Designing a nanobody against a DUF1330 protein

The surface this nanobody covers combines a helix, the neighboring beta strands and adjoining loops of a DUF1330 domain-containing protein from Cyanophyceae. All structures and binding effects here are computed, and none is measured.

Target: MSTIMITVGNLAENGAESLERYAQGVIPLLEQAGVKILGRYQGIEALVGEHPFDLVAVMEFPSLEAMKQFLASDAYGAMIPDRERAFKYLRTFACNTL

Starting nanobody: QVQLVESGGGSVQAGGSLRLSCAASGVTLSNTLAGWFRQAPGKQREFVAAILGAAGKTYYADSVKGRFTITRDNAKNTMYLQMDSLKPEDTAVYYCNALKFPTKLGVDTYWGQGTQVTVSS

Computed backbone of the complex, before any changes:
């Protein structure tokens, strides 16, 4: 059963270089995990609620287990410092299709 | 084939101004996170400014905020860095950069060749 990861975030003021490093390091890992990128979007404005965002990614993992293994891996863990410098706000959710 | 070509570098006295240009081909800058980085001799490359996507949200390093302005001309597929109130510590090679977001897979990063900016006391 495939599992959807939805990520929303706001780029830190000085986060562009760290975002570049994070993206370059994470893409091969996502490929090895069998991930499909379903969409990437720039946020424009908040229409309901008060939490604007800059970037949205929607990805499909083969399973929730695969998603958790990816996030817990040493290879991904090495990218966390760049992730933390890139984003001042980040939320990531595992989702099922209803 | 993506190319980013910087121009506009040179030498200037402290307090002066320069305008850098980055002409892009093979990529549409309004679909990228595009920006400028700089590297002084013996130092790590550092972020200067960026402009994100069609909405054009801008980001600046604290060291240049208020002095530098990033803009983009979509018709020419060119971005600019207006550098005012230049200081000797702004001396560096300036690189333009674009992070492309393909619709399906990957993130592609492109760099220009760099242009030298020298600010004399």

Numbering runs sequentially along each chain, without an antibody scheme. Each candidate is made from, and compared with, the best design so far.

What does A55V/G106P do to affinity? In the binder, CDR2's Ala55 grazes target Gln42, and CDR3's Gly106 backbone hydrogen-bonds to target Arg40.

Prediction: Nothing meaningful, so neither is kept. Val55 engages target Gln42 and Ile44, and Pro106 meets target Ile27, but losing the Arg40 bond and a salt bridge elsewhere may cancel these gains.

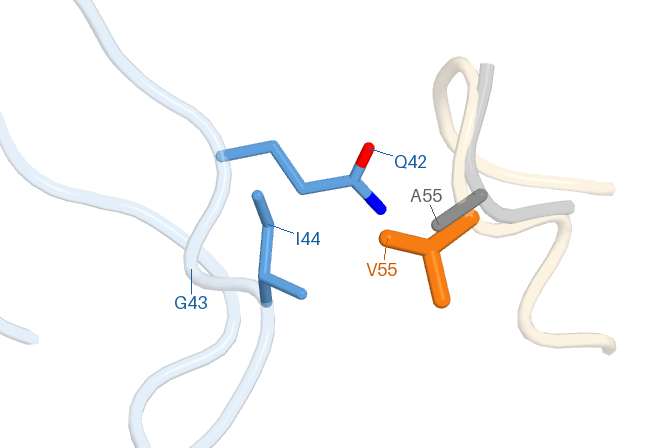
A55V beside target Gln42 and Ile44, with the old side chain gray, the new one orange and target residues blue. Each close-up shows one of several predicted models, with close polar atoms joined by dashes; the discussion ignores those that don't recur across predictions.

What happens when L33W/N97K is introduced? CDR1's Leu33 rests on target Leu11 and Ala16, while CDR3's Asn97 brushes target Glu20.

Prediction: Affinity falls sharply, and no reliable complex emerges. Either larger side chain could crowd the interface.

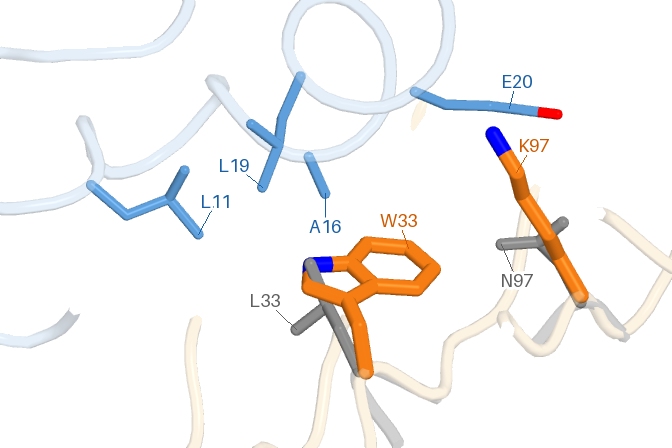
L33W/N97K overlaid on the earlier pose, near target Leu11, Ala16 and Glu20.

Does L33A/Y59E make the binder stick better? Both original residues touch target Leu11, and CDR2's Tyr59 also hydrogen-bonds to target Asp54.

Prediction: No, binding is far worse, with no dependable pose. Alanine may leave a cavity, and glutamate may repel Asp54.

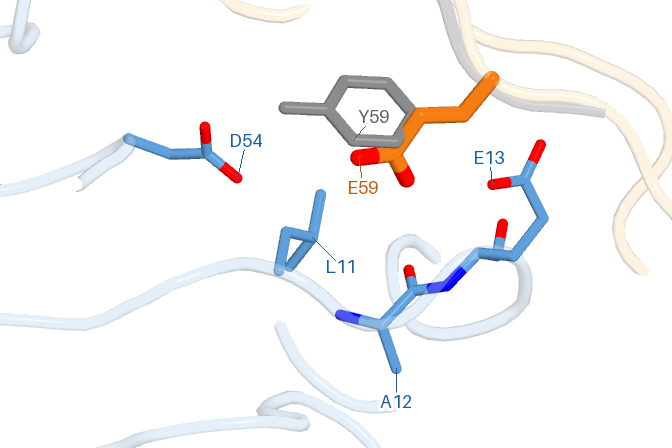
Y59E overlaid on the earlier pose, near target Leu11, Glu13 and Asp54.

How would you rate A55K/T109L? Ala55 skims target Gln42, while CDR3's Thr109 lies against target Glu20 and hydrogen-bonds to target Gln24.

Prediction: Highly beneficial, most likely, and both carry forward. Lys55 bonds to target Gln42 through its backbone, packs against target Ile44 and bonds to that residue's backbone. Leu109 covers Glu20 and Gln24, and binder Asn97 gains a bond to Glu20. A better grip on both loop and helix may explain the gain.

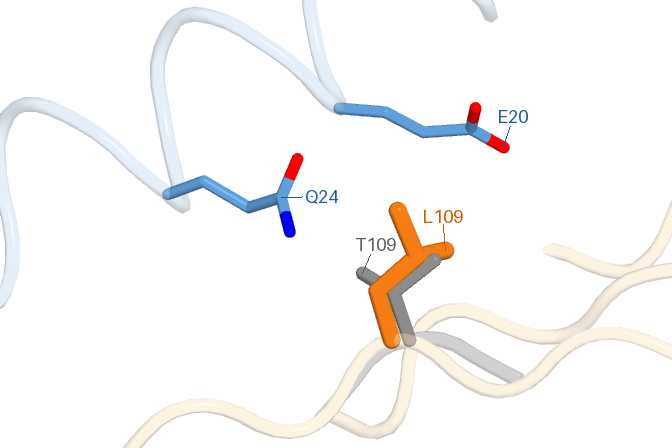
T109L beside target Glu20 and Gln24.

Is binding increased, decreased or unchanged by F101M/L105A? In CDR3, Phe101 contacts target Arg40 and Leu55, and Leu105 contacts target Ile27, Leu30, Glu31 and Ile37.

Prediction: Greatly decreased, with no trustworthy pose. Trimming two hydrophobic contacts together may leave this version of the loop poorly supported.

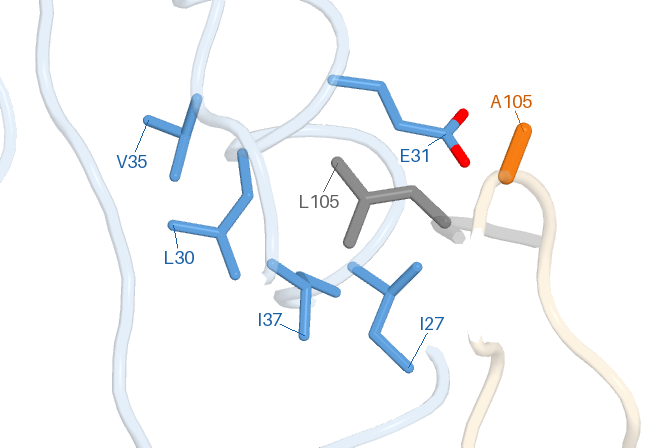
L105A among target Ile27, Leu30, Glu31 and Ile37.

Would L52P/Y59L hurt? CDR2's Leu52 touches target Leu55 and bonds through its backbone to target Gln42. Tyr59 meets target Leu11, Glu13 and Asp54.

Prediction: Yes, badly, and the placement becomes uncertain. Proline may distort CDR2, and leucine cannot supply tyrosine's hydrogen bond.

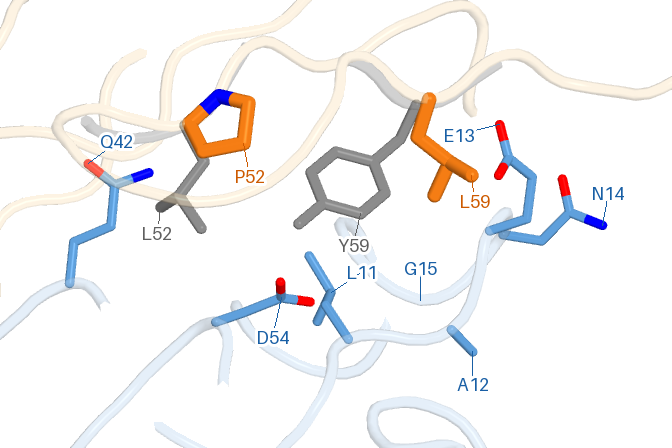
L52P/Y59L overlaid on the earlier pose, near target Leu11, Gln42 and Asp54.

What does L105Y/G106V do to affinity? Leu105 sits among target Ile27, Leu30, Glu31 and Ile37, while Gly106 now only grazes Ile27.

Prediction: It holds steady, and neither is kept. Tyr105 gives up Ile27 and Ile37 but packs on target Val35 and bonds to its backbone, apparently an even trade. Val106 still makes little contact.

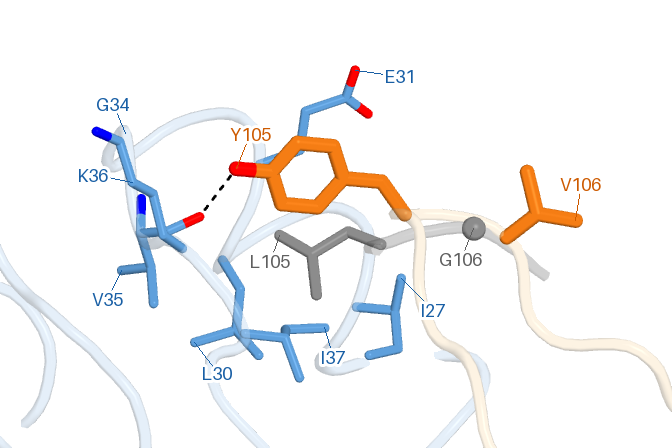
L105Y/G106V near target Ile27, Leu30, Glu31 and Val35.

What happens with L52Q/G106D? Leu52 contacts target Gln42 and Leu55, and Gly106 lies just within reach of target Ile27.

Prediction: Affinity drops steeply, leaving no convincing pose. Both changes put polar groups beside hydrophobic target residues, which may be costly.

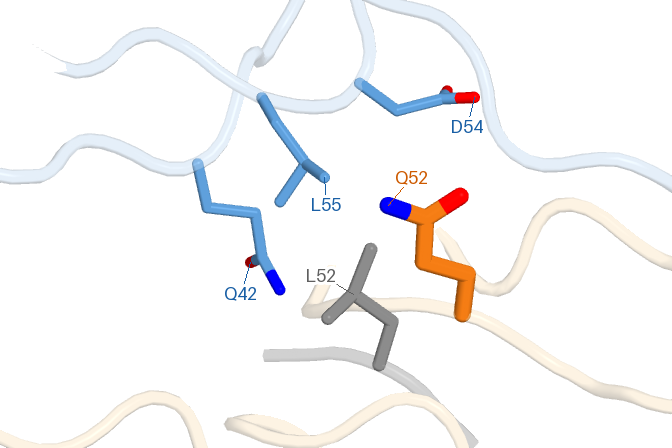
L52Q near target Gln42, Asp54 and Leu55.

Does L99F/L105A improve the grip? CDR3's Leu99 lies on target Leu19, Glu20 and Ala23, and Leu105 on the patch around target Ile27.

Prediction: Yes, and both are kept. Phe99 covers Glu20 and Ala23, Ala105 makes a backbone bond to target Glu31, and binder Phe101 and Pro102 reach Leu19 and Ile27, respectively. CDR3 seems to resettle. L105A fared badly alongside F101M, so its partners evidently matter.

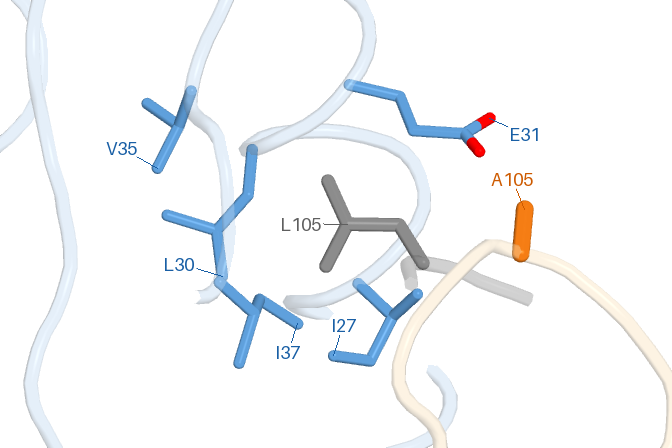
L105A near target Ile27, Leu30 and Glu31.

How would you rate L33M/A105R? Leu33 touches target Leu11 and Ala16, and Ala105 has its backbone bond to target Glu31.

Prediction: Very harmful, most likely, with no settled pose. Methionine may fit less snugly than branched leucine, or arginine may disturb CDR3.

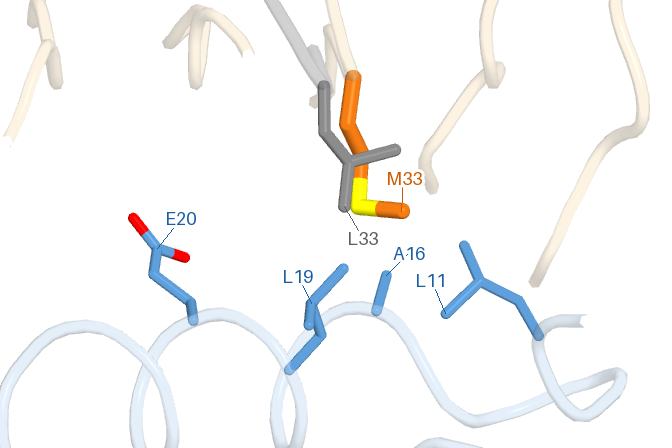
L33M near target Leu11, Ala16 and Leu19.

Is binding increased, decreased or unchanged by L33F/Y59F? Leu33 and Tyr59 share target Leu11, and Tyr59 bonds to target Asp54.

Prediction: Strongly decreased, with no credible complex. The ring at 33 may not fit, and Phe59 lacks the hydroxyl for that bond.

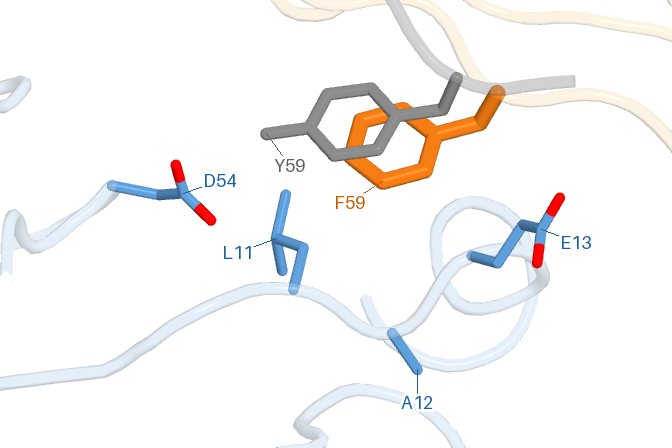
Y59F near target Leu11, Glu13 and Asp54.

Would F101L/L109S hurt? Phe101 spans target Leu19, Arg40 and Leu55, while Leu109 covers target Glu20 and Gln24.

Prediction: Yes, considerably. Leu101 loses Leu55. Ser109 bonds to Glu20 but leaves Gln24, and binder Asn97 loses its own Glu20 bond. A small polar residue seems a poor substitute for leucine on the helix, though position 101 may share the blame.

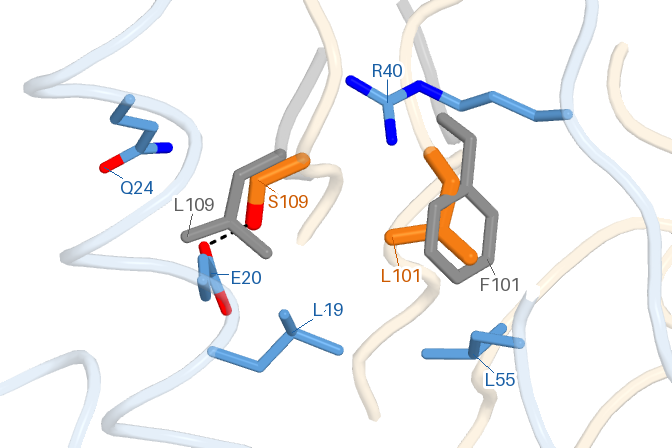
F101L/L109S near target Leu19, Glu20, Gln24, Arg40 and Leu55.

What does A54S/F101D do to affinity? CDR2's Ala54 bonds through its backbone to target Gln42, and Phe101 touches target Leu19, Arg40 and Leu55.

Prediction: It lowers it greatly, and no firm pose remains. Burying aspartate near two leucines may cost more than Arg40 can repay, while serine's part is unclear.

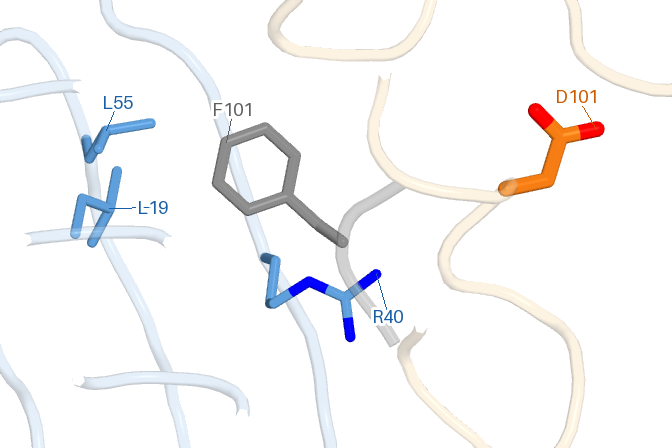
F101D overlaid on the earlier pose, near target Leu19, Arg40 and Leu55.

What happens when F101M/T103Q is introduced? Phe101 has those same three partners, and CDR3's Thr103 just brushes target Ile37.

Prediction: Affinity rises, and both carry forward. Met101 only grazes target Leu19 and Arg40, but Gln103 pairs backbone to backbone with Arg40. Binder Ala105 also bonds to Arg40 through its backbone, and binder Lys104 meets target Leu38. A closer fit along the strand may outweigh the lost ring, though neither change can be credited alone.

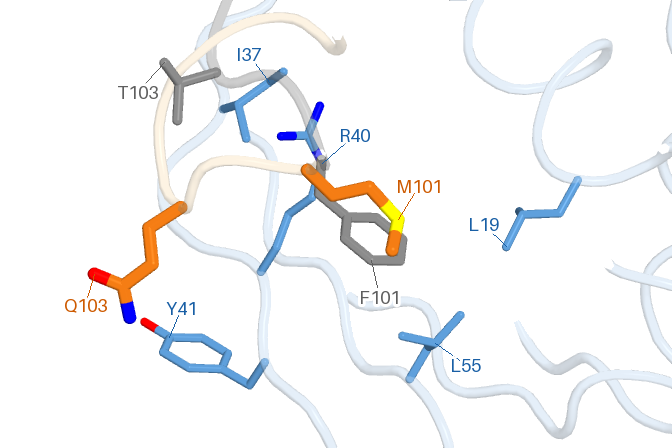
F101M/T103Q near target Leu19, Ile37, Arg40 and Leu55.

Does Y59Q/K104P make it stick better? Tyr59 contacts target Leu11, Glu13 and Asp54, and Lys104 lies against target Leu38.

Prediction: No, binding is much worse and the pose unreliable. Glutamine lacks the ring's packing surface, and proline may disrupt the backbone bonds on either side.

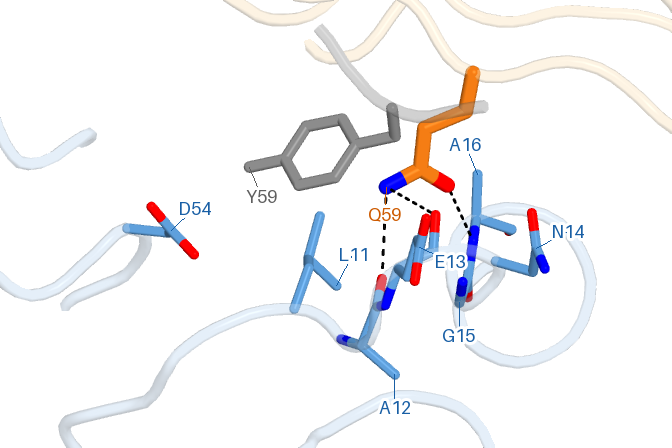
Y59Q near target Leu11, Glu13 and Asp54.

How would you rate L52Q/K57N? Leu52 sits against target Gln42 and Leu55, and CDR2's Lys57 forms a salt bridge with target Asp54.

Prediction: Severely harmful, most likely, with no clear binding pose. The pair plausibly sacrifices both a hydrophobic contact and a charge pairing.

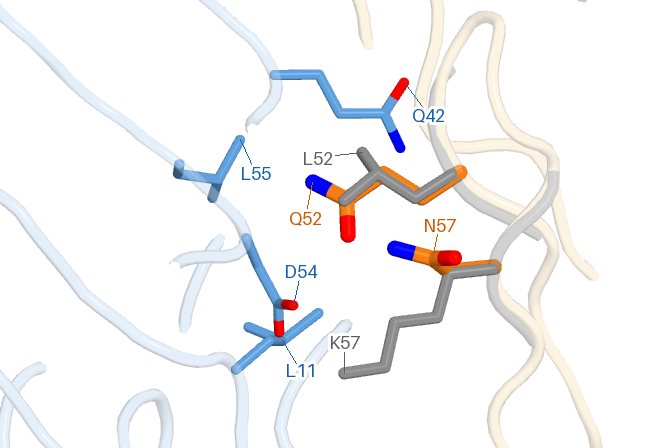
L52Q/K57N overlaid on the earlier pose, near target Gln42, Asp54 and Leu55.

Is binding increased, decreased or unchanged by V107I/L109V? CDR3's Val107 touches target Ala23, Gln24 and Ile27, and Leu109 touches target Glu20 and Gln24.

Prediction: Decreased. Ile107 keeps the same partners, but the shorter Val109 no longer reaches Glu20. That loss may outweigh the new contacts of binder Phe99 with target Leu19 and binder Gly106 with target Arg40.

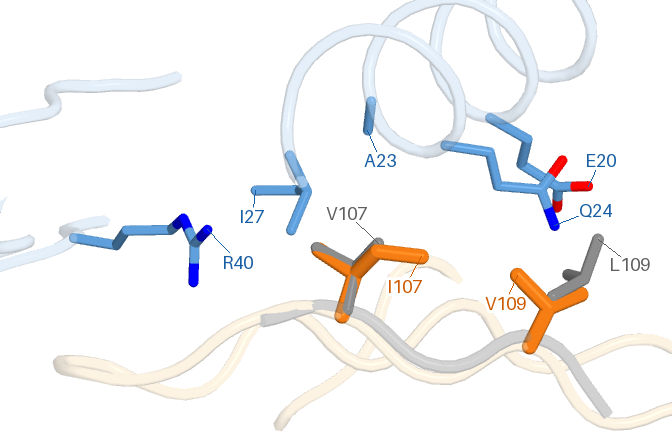
V107I/L109V near target Glu20, Ala23, Gln24 and Ile27.

The best design overall carries A55K/L99F/F101M/T103Q/L105A/L109's parent change T109L, and is predicted to bind far better than the start, with a confidently modelled interface.

Final nanobody: QVQLVESGGGSVQAGGSLRLSCAASGVTLSNTLAGWFRQAPGKQREFVAAILGAKGKTYYADSVKGRFTITRDNAKNTMYLQMDSLKPEDTAVYYCNAFKMPQKAGVDLYWGQGTQVTVSS

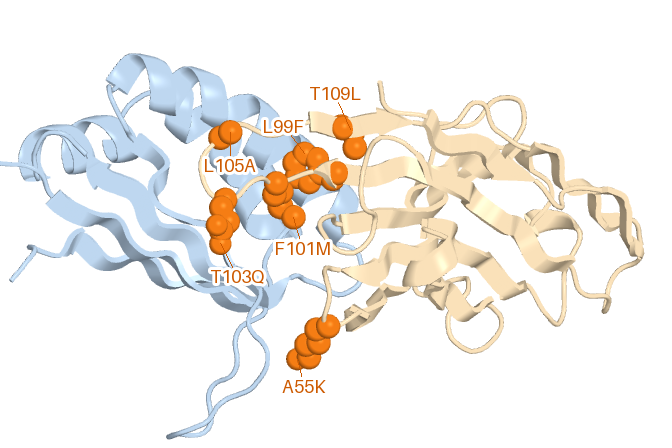
The final complex, with the target pale blue, the binder pale orange and side chains that differ from the start as orange spheres.

So what does this target want? The predictions favor hydrophobic cover for its helix from Glu20 to Ile27, supplied by binder Phe99, Val107 and Leu109, with Asn97 bonding to Glu20. They also favor backbone hydrogen bonds, from binder residues 102, 103 and 105 to target Arg40 and from 52, 54 and 55 to target Gln42, with the long Lys55 reaching target Ile44. The side chains at 101 and 105 seem to depend on the rest of CDR3.

Elsewhere, the predictions favor keeping binder Leu33 against target Leu11 and Ala16, Leu52 against target Leu55, and Tyr59 and positive Lys57 beside target Asp54. Every candidate that alters one of these fares far worse, although changes always come in pairs, so individual blame is uncertain. The predictions also argue against shortening Leu109, placing acidic residues at 59 or 101, and putting proline at 52 or 104.